Interviewer: What surface does the binder cover on this target, a 2Fe-2S ferredoxin-type domain-containing protein from Pseudobdellovibrionaceae?

Designer: It covers several strands and their neighboring loops, a mix of charged and hydrophobic side chains.

Interviewer: The target sequence is: MVSSKRLQIKGFFSALEITAGDNLLDTLNANNVGIYQSCGANGSCTTCRVFILKGLENCSPRTEIEAERADERGFEDNERLACQTQVFGDIEIEIVNLEIE

The starting binder, an antibody Fv, is: VH: QVQLQQPGAELVKPGASVKLSCKASGYLDDSDYIHWVKQRPGRGLEWIGRIYVGSRLIKYNEKFKSKATLTVDKPSSTAYMQLSSLTSEDSAVYYCARERFGIGTSEYYWGQGTTLTVSS VL: QAVVTQESALTTSPGETVTLTCRSSTGALITRYAVNWVQEKPDHLFTGLIGGTTYRIPGVPARFSGSLIGDKAALTITGAQTEDEAIYFCALDTPLRMVFGGGTKLTVL

Predicted starting complex, target first:
Amino acid sequence: MVSSKRLQIKGFFSALEITAGDNLLDTLNANNVGIYQSCGANGSCTTCRVFILKGLENCSPRTEIEAERADERGFEDNERLACQTQVFGDIEIEIVNLEIE
Amino acid sequence: QVQLQQPGAELVKPGASVKLSCKASGYLDDSDYIHWVKQRPGRGLEWIGRIYVGSRLIKYNEKFKSKATLTVDKPSSTAYMQLSSLTSEDSAVYYCARERFGIGTSEYYWGQGTTLTVSS
Amino acid sequence: QAVVTQESALTTSPGETVTLTCRSSTGALITRYAVNWVQEKPDHLFTGLIGGTTYRIPGVPARFSGSLIGDKAALTITGAQTEDEAIYFCALDTPLRMVFGGGTKLTVL
């Protein structure tokens, strides 16, 4: 059995399951989290921003497009675009732009 | 072990601003949140907002968005809340609370509160 | 905006088990998001008890436990003691905001 990894979101009771190599935005969408994404997941905007509170070492390096946005906007090291991030281990995140019920 | 120090009281005049401090013992970790809470007699607790120490990301209660400004000075391990355009409705006890967030856990440690009196 | 509801007052006796509840006005938000519990004693002494709905904060006596019961969060005191007489607040913690309940005054006689 492949063991699942845990994605804990600030404010959520339960951690979500994630498979190593999964895209973070896709995982959030599949679980109906309500993260904003105005550019269709291509990295051209910053509405899918998250902060990796723990487990940044379990995240893929920034893509070239993400790195360009990070430089332009002055991102912190743990400030990532969910659409450009693959996850390989447990992480804890805070979502910058989100709708809740 | 984890302690937050707040001044006991502040007396200010209507129309002024005040900056309330919340000093953590030891260092504030980048993974910490500092919450601010208002308590008036008979009116329970109102959450004002929180600041994430690592990036200074702030979430405000909409009711307080034009009233309160949250900051953190990491070298001094001190969080601040500035309240503007004070009225008698701002007289209350104000608490800070340190949250250490983790997978499946959250720990909250409260300060003693600052009693703010807004009086002519 | 969610409204969080708690019992106004409960009375128990030393040694008894008492359960305080916390419900949100917008359905099952309690099960999706996190709830924390805090105790207020005289002189504005606030002590965090439970975070993440079920996690007992280090140093909190083992008689305190947090759980979900249906669509409510619950704080259970197993074997209440006289020093447990206090006001207990729950707070619904969401990604955007935290909402406190009105508080439950627990009397231990």

Designer: Numbering runs sequentially along each chain. The structures are computed, as is every verdict on whether binding rises, falls or holds. Each trial is compared with the incumbent, the best design so far.

Interviewer: We begin with light-chain alanine 34 to serine, in CDR-L1. Its backbone hydrogen-bonds to the backbone of target Gly11. How do you rate the edit for predicted affinity?

Designer: Null, most likely. Serine keeps that bond, which presumably needs no particular side chain. The starting design remains the incumbent.

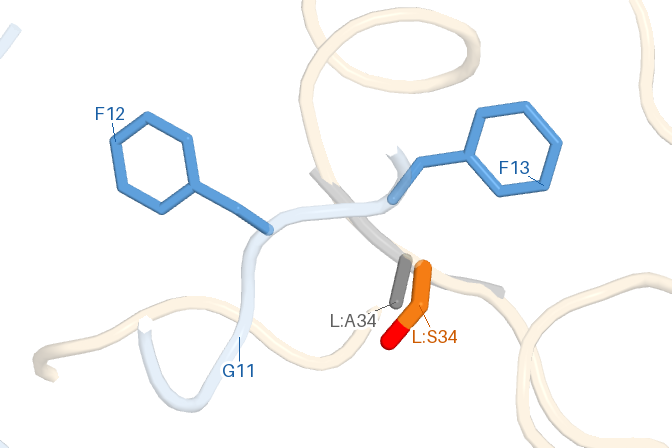
Light-chain alanine 34 to serine beside target Gly11, Phe12 and Phe13, with the old side chain gray, the new one orange and target residues blue. Each close-up shows one of several predicted models, with close polar atoms joined by dashes; some don't hold up in repeat predictions, and the text doesn't count them.

Interviewer: Light-chain leucine 29 to valine changes a CDR-L1 residue with no steady target contact. Is the variant predicted to bind more strongly?

Designer: No, about equally. Valine makes no steady contact either, so the interface probably feels little difference. Leucine stays.

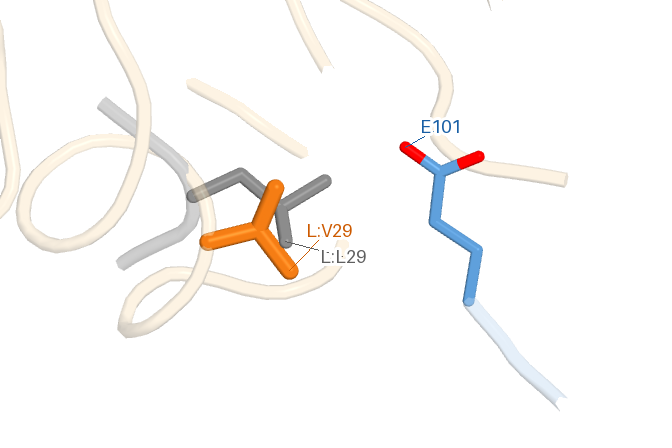
Light-chain leucine 29 to valine, shown with target Glu101.

Interviewer: Heavy-chain Gly104, in CDR-H3, only grazes target Gln8. Does glycine 104 to aspartate strengthen the modelled hold?

Designer: Yes, it does, and this becomes the incumbent. Aspartate forms a salt bridge with target Arg6 and a hydrogen bond to the backbone of Ala15, while its own backbone bonds to Gln8. Heavy-chain Phe101 also reaches target Ile9. The carboxylate seems to find polar partners that glycine leaves unused.

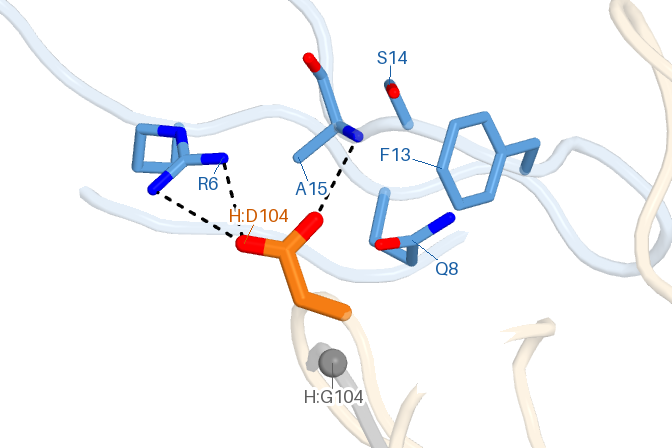
Heavy-chain glycine 104 to aspartate, with target Arg6, Gln8 and Ala15.

Interviewer: Light-chain alanine 34 to serine returns on this new background, again at the backbone bond to target Gly11. Positive, negative or null?

Designer: Predicted affinity is about the same. The bond persists, and light-chain Tyr33 gains a backbone bond to target Phe13, but without a clear benefit. Alanine stays.

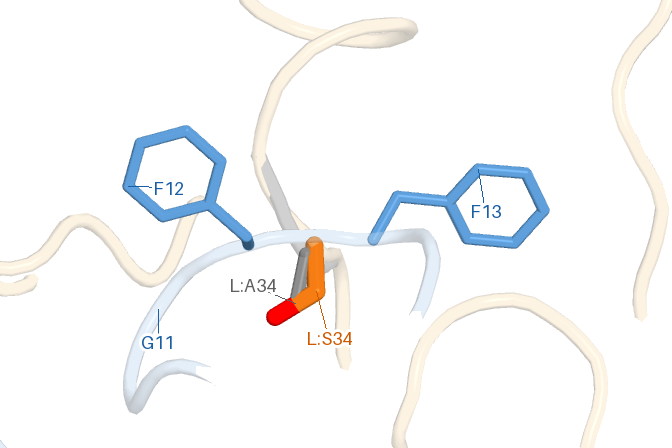
Light-chain alanine 34 to serine, near target Gly11, Phe12 and Phe13.

Interviewer: Next door, light-chain Tyr33 rests against target Gly11 and Phe12. Is the tyrosine 33 to threonine variant a stronger binder?

Designer: No, it is predicted to be weaker, so tyrosine stays. Threonine just brushes target Gly11 and Phe13, and heavy-chain Tyr33 and Arg50 lose packing against target Leu53 and Lys10, respectively. A short side chain probably cannot cover this loop as the ring does.

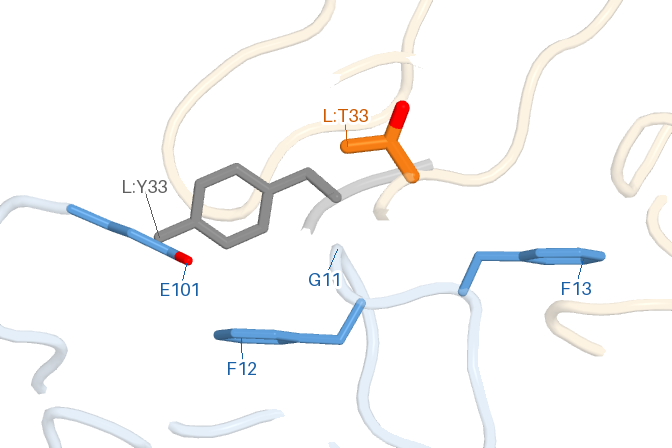
Light-chain tyrosine 33 to threonine, with target Gly11, Phe12 and Phe13.

Interviewer: This trial combines heavy-chain arginine 50 to leucine, heavy-chain tyrosine 108 to asparagine and light-chain glycine 52 to alanine. Arg50, in CDR-H2, forms a salt bridge with target Glu94 and lies against the like-charged Lys10. Tyr108 skims target Lys10, and Gly52 skims Phe13. Do they strengthen the hold?

Designer: No, predicted binding gets far weaker, and the set is dropped. The variant has no reliable placement on the target. Leucine cannot make that salt bridge, a plausible cost, but the edits cannot be judged separately.

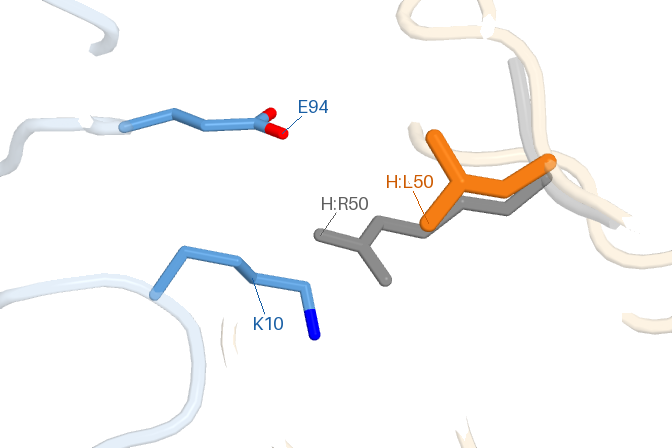
Heavy-chain arginine 50 to leucine, laid onto the earlier design's pose beside target Lys10 and Glu94.

Interviewer: Heavy-chain Phe101, in CDR-H3, nestles among target Gln8, Ile9, Lys10, Leu53 and Glu92. How do you rate phenylalanine 101 to histidine?

Designer: Negative for predicted affinity, so phenylalanine stays. Histidine keeps the Lys10 contact and hydrogen-bonds to Glu92, but loses the other packing. Heavy-chain Lys59 also loses a salt bridge to target Glu94, and heavy-chain Asp104 its bond to Gln8. The site appears to prefer a nonpolar ring, despite its charged neighbors.

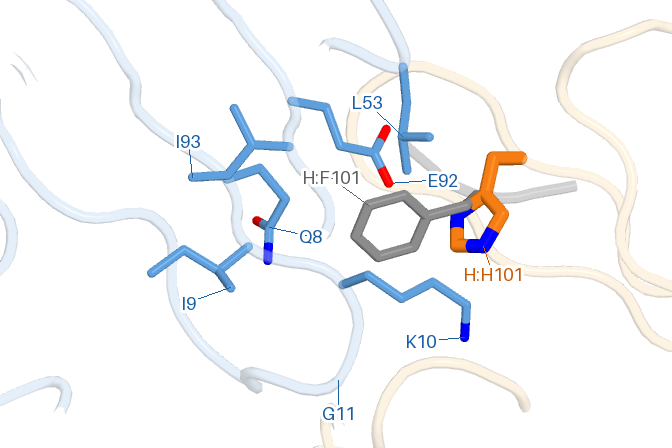
Heavy-chain phenylalanine 101 to histidine, among target Gln8, Ile9, Lys10, Leu53 and Glu92.

Interviewer: Now light-chain alanine 34 to tyrosine, at the backbone bond to target Gly11. Is this a stronger binder?

Designer: No, far weaker by prediction, and it is discarded. The complex has no dependable arrangement. Since alanine and serine both fit, I infer that a large ring lacks room where the backbones meet.

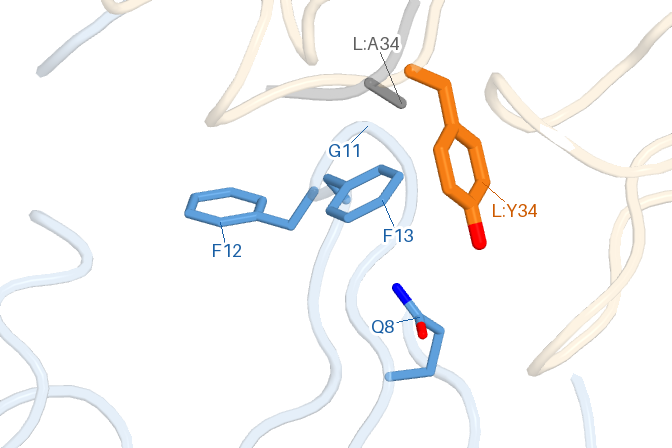
Light-chain alanine 34 to tyrosine, with target Gln8, Gly11, Phe12 and Phe13.

Interviewer: On the heavy chain, take tyrosine 52 to phenylalanine, aspartate 104 to proline and tyrosine 108 to methionine. Tyr52 lies against target Phe51 and Leu53, Asp104 bonds to Arg6, Gln8 and Ala15, and Tyr108 grazes Lys10. Does the hold tighten?

Designer: No, it is expected to weaken greatly, so none is kept. Phe52 retains only target Leu53, while Pro104 and Met108 make no lasting contact. Proline has neither a charge nor a backbone NH, making it a likely culprit, though the others may contribute.

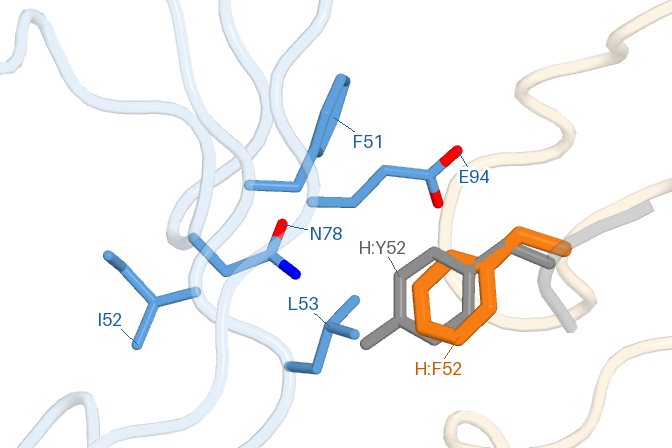
Heavy-chain tyrosine 52 to phenylalanine, near target Phe51, Leu53 and Glu94.

Interviewer: How do you rate heavy-chain aspartate 104 to asparagine alone, at those same links to target Arg6, Gln8 and Ala15?

Designer: Negative, the predictions say, so aspartate stays. Asparagine keeps the backbone bond to Gln8 but loses the other links, and heavy-chain Ile103 slips off target Arg6. The side chains are similar in shape, which suggests that the charge matters.

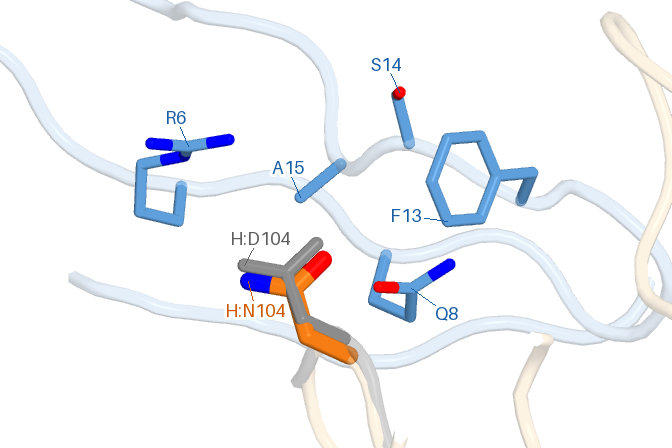
Heavy-chain aspartate 104 to asparagine, with target Arg6, Gln8 and Ala15.

Interviewer: Heavy-chain Leu57, in CDR-H2, sits against target Phe51 and Glu94. Is the leucine 57 to isoleucine variant stronger?

Designer: Yes, it is predicted to be stronger and becomes the incumbent. Isoleucine touches the same residues. Heavy-chain Ser55 gains a hydrogen bond to target Asn78, and light-chain Leu96 shifts from target Ile100 to Leu98, while some heavy-chain packing on target Leu53 and Ile9 disappears. Branching nearer the backbone may seat the loop better, but the contacts offer no clear explanation.

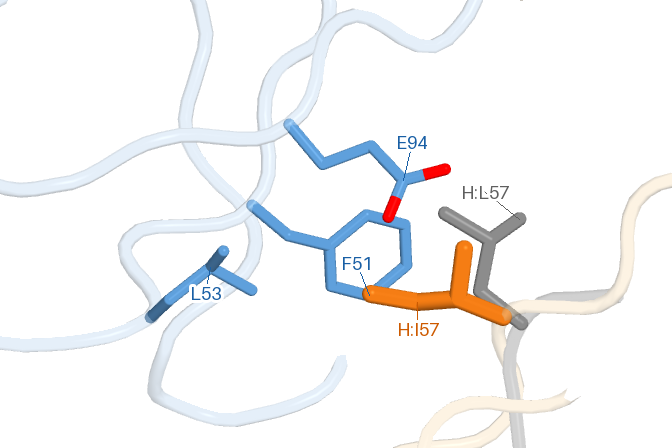
Heavy-chain leucine 57 to isoleucine, beside target Phe51, Leu53 and Glu94.

Interviewer: Light-chain Thr31, in CDR-L1, makes only glancing contact with target Phe13. Does threonine 31 to asparagine strengthen binding?

Designer: No, predicted binding stays roughly where it is, and threonine remains. Asparagine is just as peripheral, which probably explains the tolerance, although heavy-chain Tyr33 and Ser55 lose packing against target Glu94 and Phe51, respectively.

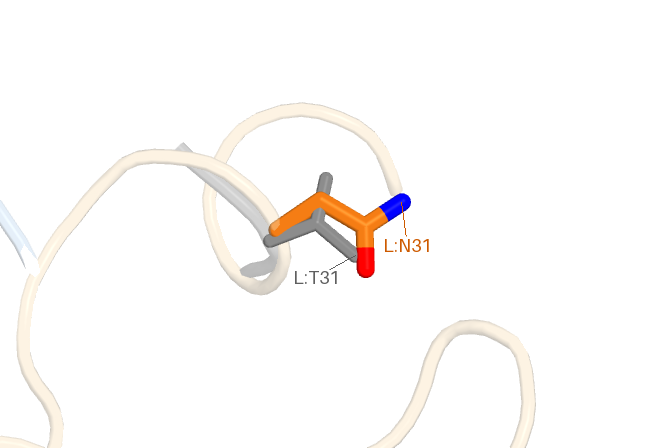
Light-chain threonine 31 to asparagine, with no target residue close enough to draw.

Interviewer: Next come heavy-chain tyrosine 52 to serine, light-chain arginine 32 to lysine and light-chain aspartate 93 to glycine. Tyr52 touches target Leu53. Arg32 lies against target Phe12 and bonds to the backbones of Phe13, Asn31 and Asn32. Asp93, in CDR-L3, forms a salt bridge with target Lys10. Your rating?

Designer: Strongly negative for predicted affinity, so the incumbent stands. Ser52 hydrogen-bonds to target Lys10 and Glu94, Lys32 only brushes Phe13 and Asn32, and Gly93 grazes Gly11. New polar contacts appear elsewhere on the heavy chain, but apparently cannot replace what is lost. No single edit can be blamed.

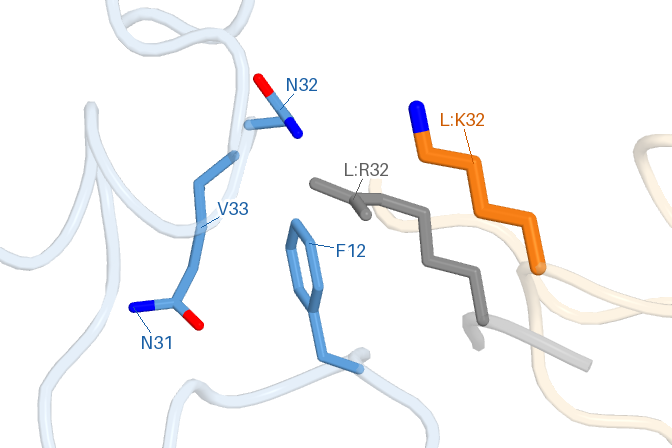
Light-chain arginine 32 to lysine, with target Phe12, Asn31, Asn32 and Val33.

Interviewer: On the light chain, consider threonine 53 to lysine, threonine 94 to serine and proline 95 to lysine. Thr53, in CDR-L2, touches target Phe13. In CDR-L3, Thr94 hydrogen-bonds to target Glu101, and Pro95 meets Phe12 and Leu98. Is the variant stronger?

Designer: No, it is computed to be far weaker and is set aside. Its position on the target is uncertain. Long, charged lysines plausibly suit those hydrophobic partners poorly, though neither is tested alone.

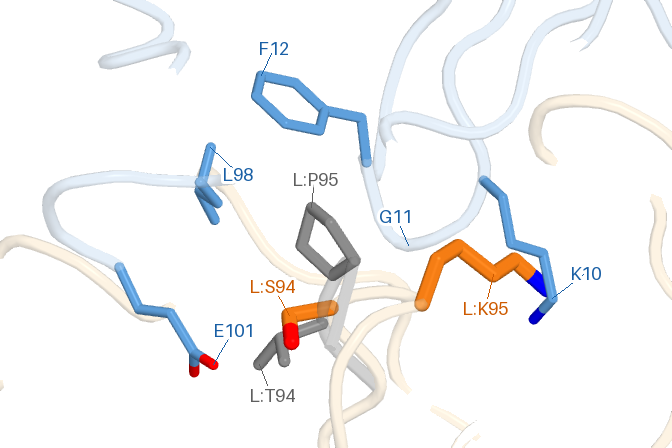
Light-chain proline 95 to lysine and threonine 94 to serine, laid onto the earlier design's pose near target Phe12, Leu98 and Glu101.

Interviewer: What about heavy-chain tyrosine 108 to valine, with light-chain glycine 52 to tyrosine and aspartate 93 to glutamine? Tyr108 skims target Lys10, Gly52 skims Phe13, and Asp93 pairs with Lys10. Do they strengthen the hold?

Designer: No, modelled binding falls sharply, and none carries forward. No trustworthy docking emerges. Glutamine gives up the charge facing target Lys10, and tyrosine may crowd Phe13, but either explanation is conjecture.

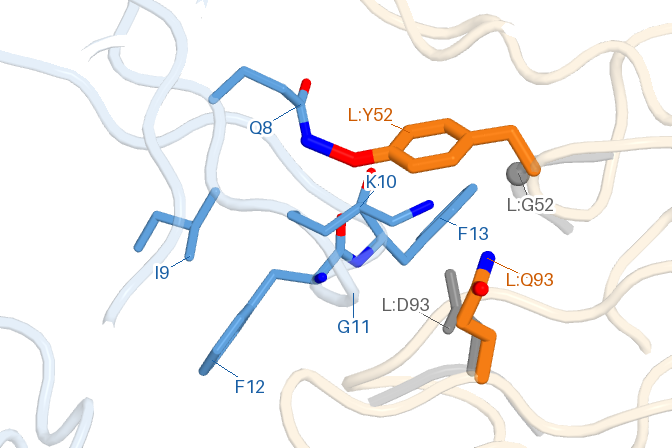
Light-chain glycine 52 to tyrosine and aspartate 93 to glutamine, with target Lys10, Gly11, Phe12 and Phe13.

Interviewer: Rate heavy-chain isoleucine 57 to leucine, with light-chain alanine 34 to serine and aspartate 93 to glutamate. Ile57 touches target Phe51 and Glu94, Ala34 bonds to Gly11, and Asp93 pairs with Lys10.

Designer: Negative for expected affinity, so the incumbent holds. All those contacts survive, and Leu57 adds target Val96. Despite some gains elsewhere, heavy-chain Ser55 loses its bond to target Asn78, and heavy-chain Asp104 its bonds to Gln8 and Ala15. That fits the earlier preference for isoleucine, without isolating it.

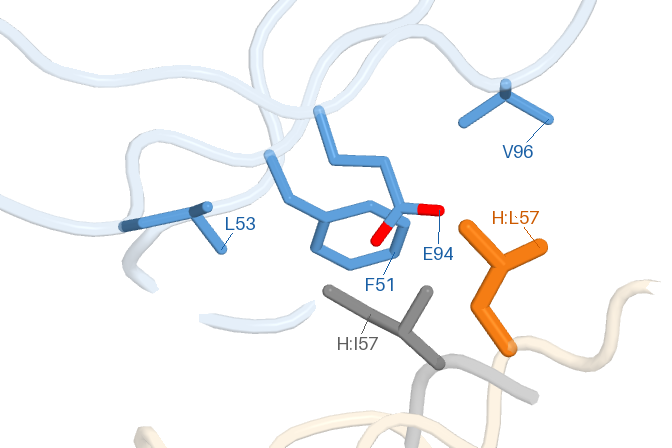
Heavy-chain isoleucine 57 to leucine, with target Phe51, Leu53, Glu94 and Val96.

Interviewer: Heavy-chain Ser31, in CDR-H1, lightly touches target Lys54. Is the serine 31 to lysine variant stronger?

Designer: No, weaker in the prediction, so serine stays. The contact remains marginal and explains little, though repulsion between the lysines is possible.

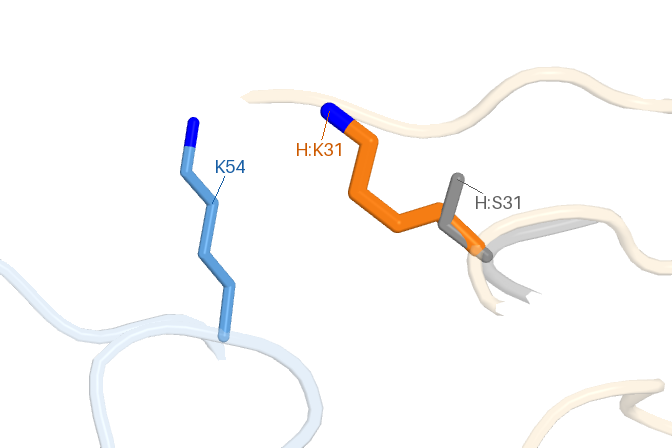
Heavy-chain serine 31 to lysine, near target Lys54.

Interviewer: Now heavy-chain serine 55 to valine joins light-chain alanine 34 to serine and aspartate 93 to glutamate. Ser55, in CDR-H2, touches target Phe51 and hydrogen-bonds to Asn78. Ala34 bonds to target Gly11, and Asp93 pairs with Lys10. Does the hold strengthen?

Designer: Yes, predicted binding strengthens, making this the incumbent. Valine gives up the Asn78 bond but stays against target Phe51. Ser34 and Glu93 preserve their contacts, and heavy-chain Tyr33 regains target Leu53. A nonpolar side chain may suit Phe51 better, but the credit belongs to the combination.

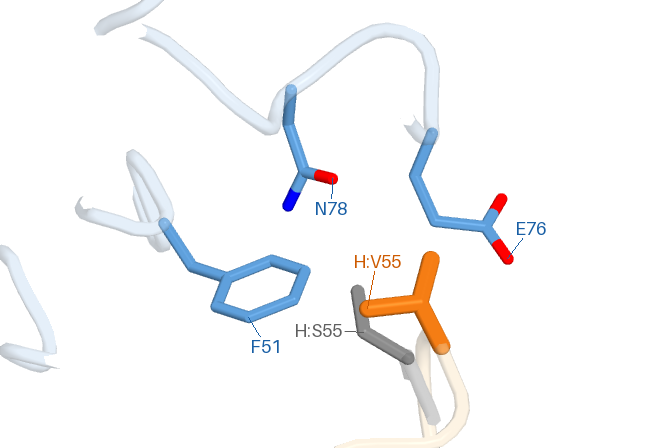
Heavy-chain serine 55 to valine, with target Phe51, Glu76 and Asn78.

Interviewer: Which design is best overall?

Designer: That last one, predicted to bind far better than the start, with a confidently modelled interface. It carries heavy-chain Val55, Ile57 and Asp104, plus light-chain Ser34 and Glu93.

Its sequence is: VH: QVQLQQPGAELVKPGASVKLSCKASGYLDDSDYIHWVKQRPGRGLEWIGRIYVGVRIIKYNEKFKSKATLTVDKPSSTAYMQLSSLTSEDSAVYYCARERFGIDTSEYYWGQGTTLTVSS VL: QAVVTQESALTTSPGETVTLTCRSSTGALITRYSVNWVQEKPDHLFTGLIGGTTYRIPGVPARFSGSLIGDKAALTITGAQTEDEAIYFCALETPLRMVFGGGTKLTVL

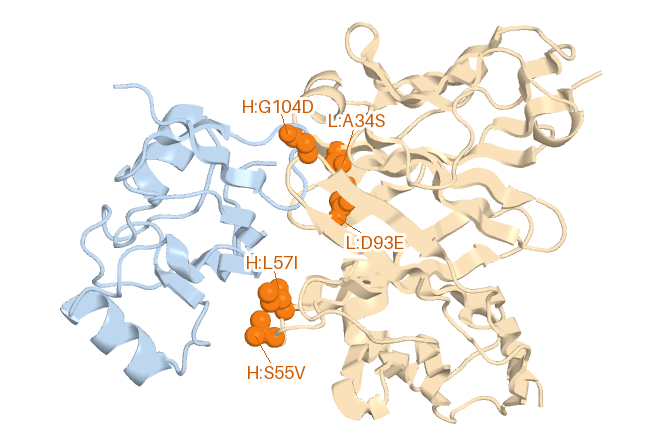
The whole final complex, with the target pale blue, the binder pale orange and side chains that differ from the start as orange spheres.

Interviewer: What does this target want from a binder?

Designer: The predictions favor matched charges around nonpolar packing. Heavy-chain Asp104 facing target Arg6 has the clearest support. Heavy-chain Glu99 and an acidic light-chain residue 93 pair with target Lys10, while heavy-chain Arg50 and Lys59 pair with target Glu94, though these are not tested singly.

For packing, they favor heavy-chain Phe101 against target Gln8, Lys10 and Leu53, heavy-chain Ile57 against target Phe51, probably helped by Val55, and the ring of light-chain Tyr33 over target Gly11 and Phe12. Light-chain position 34 should stay small beside target Gly11.

They disfavor bulk at that position, neutralizing heavy-chain Asp104, replacing either of those rings with a smaller polar side chain, and putting lysine near target Lys54. Lysines facing the target's hydrophobic loop residues also look risky, on evidence from combined edits alone.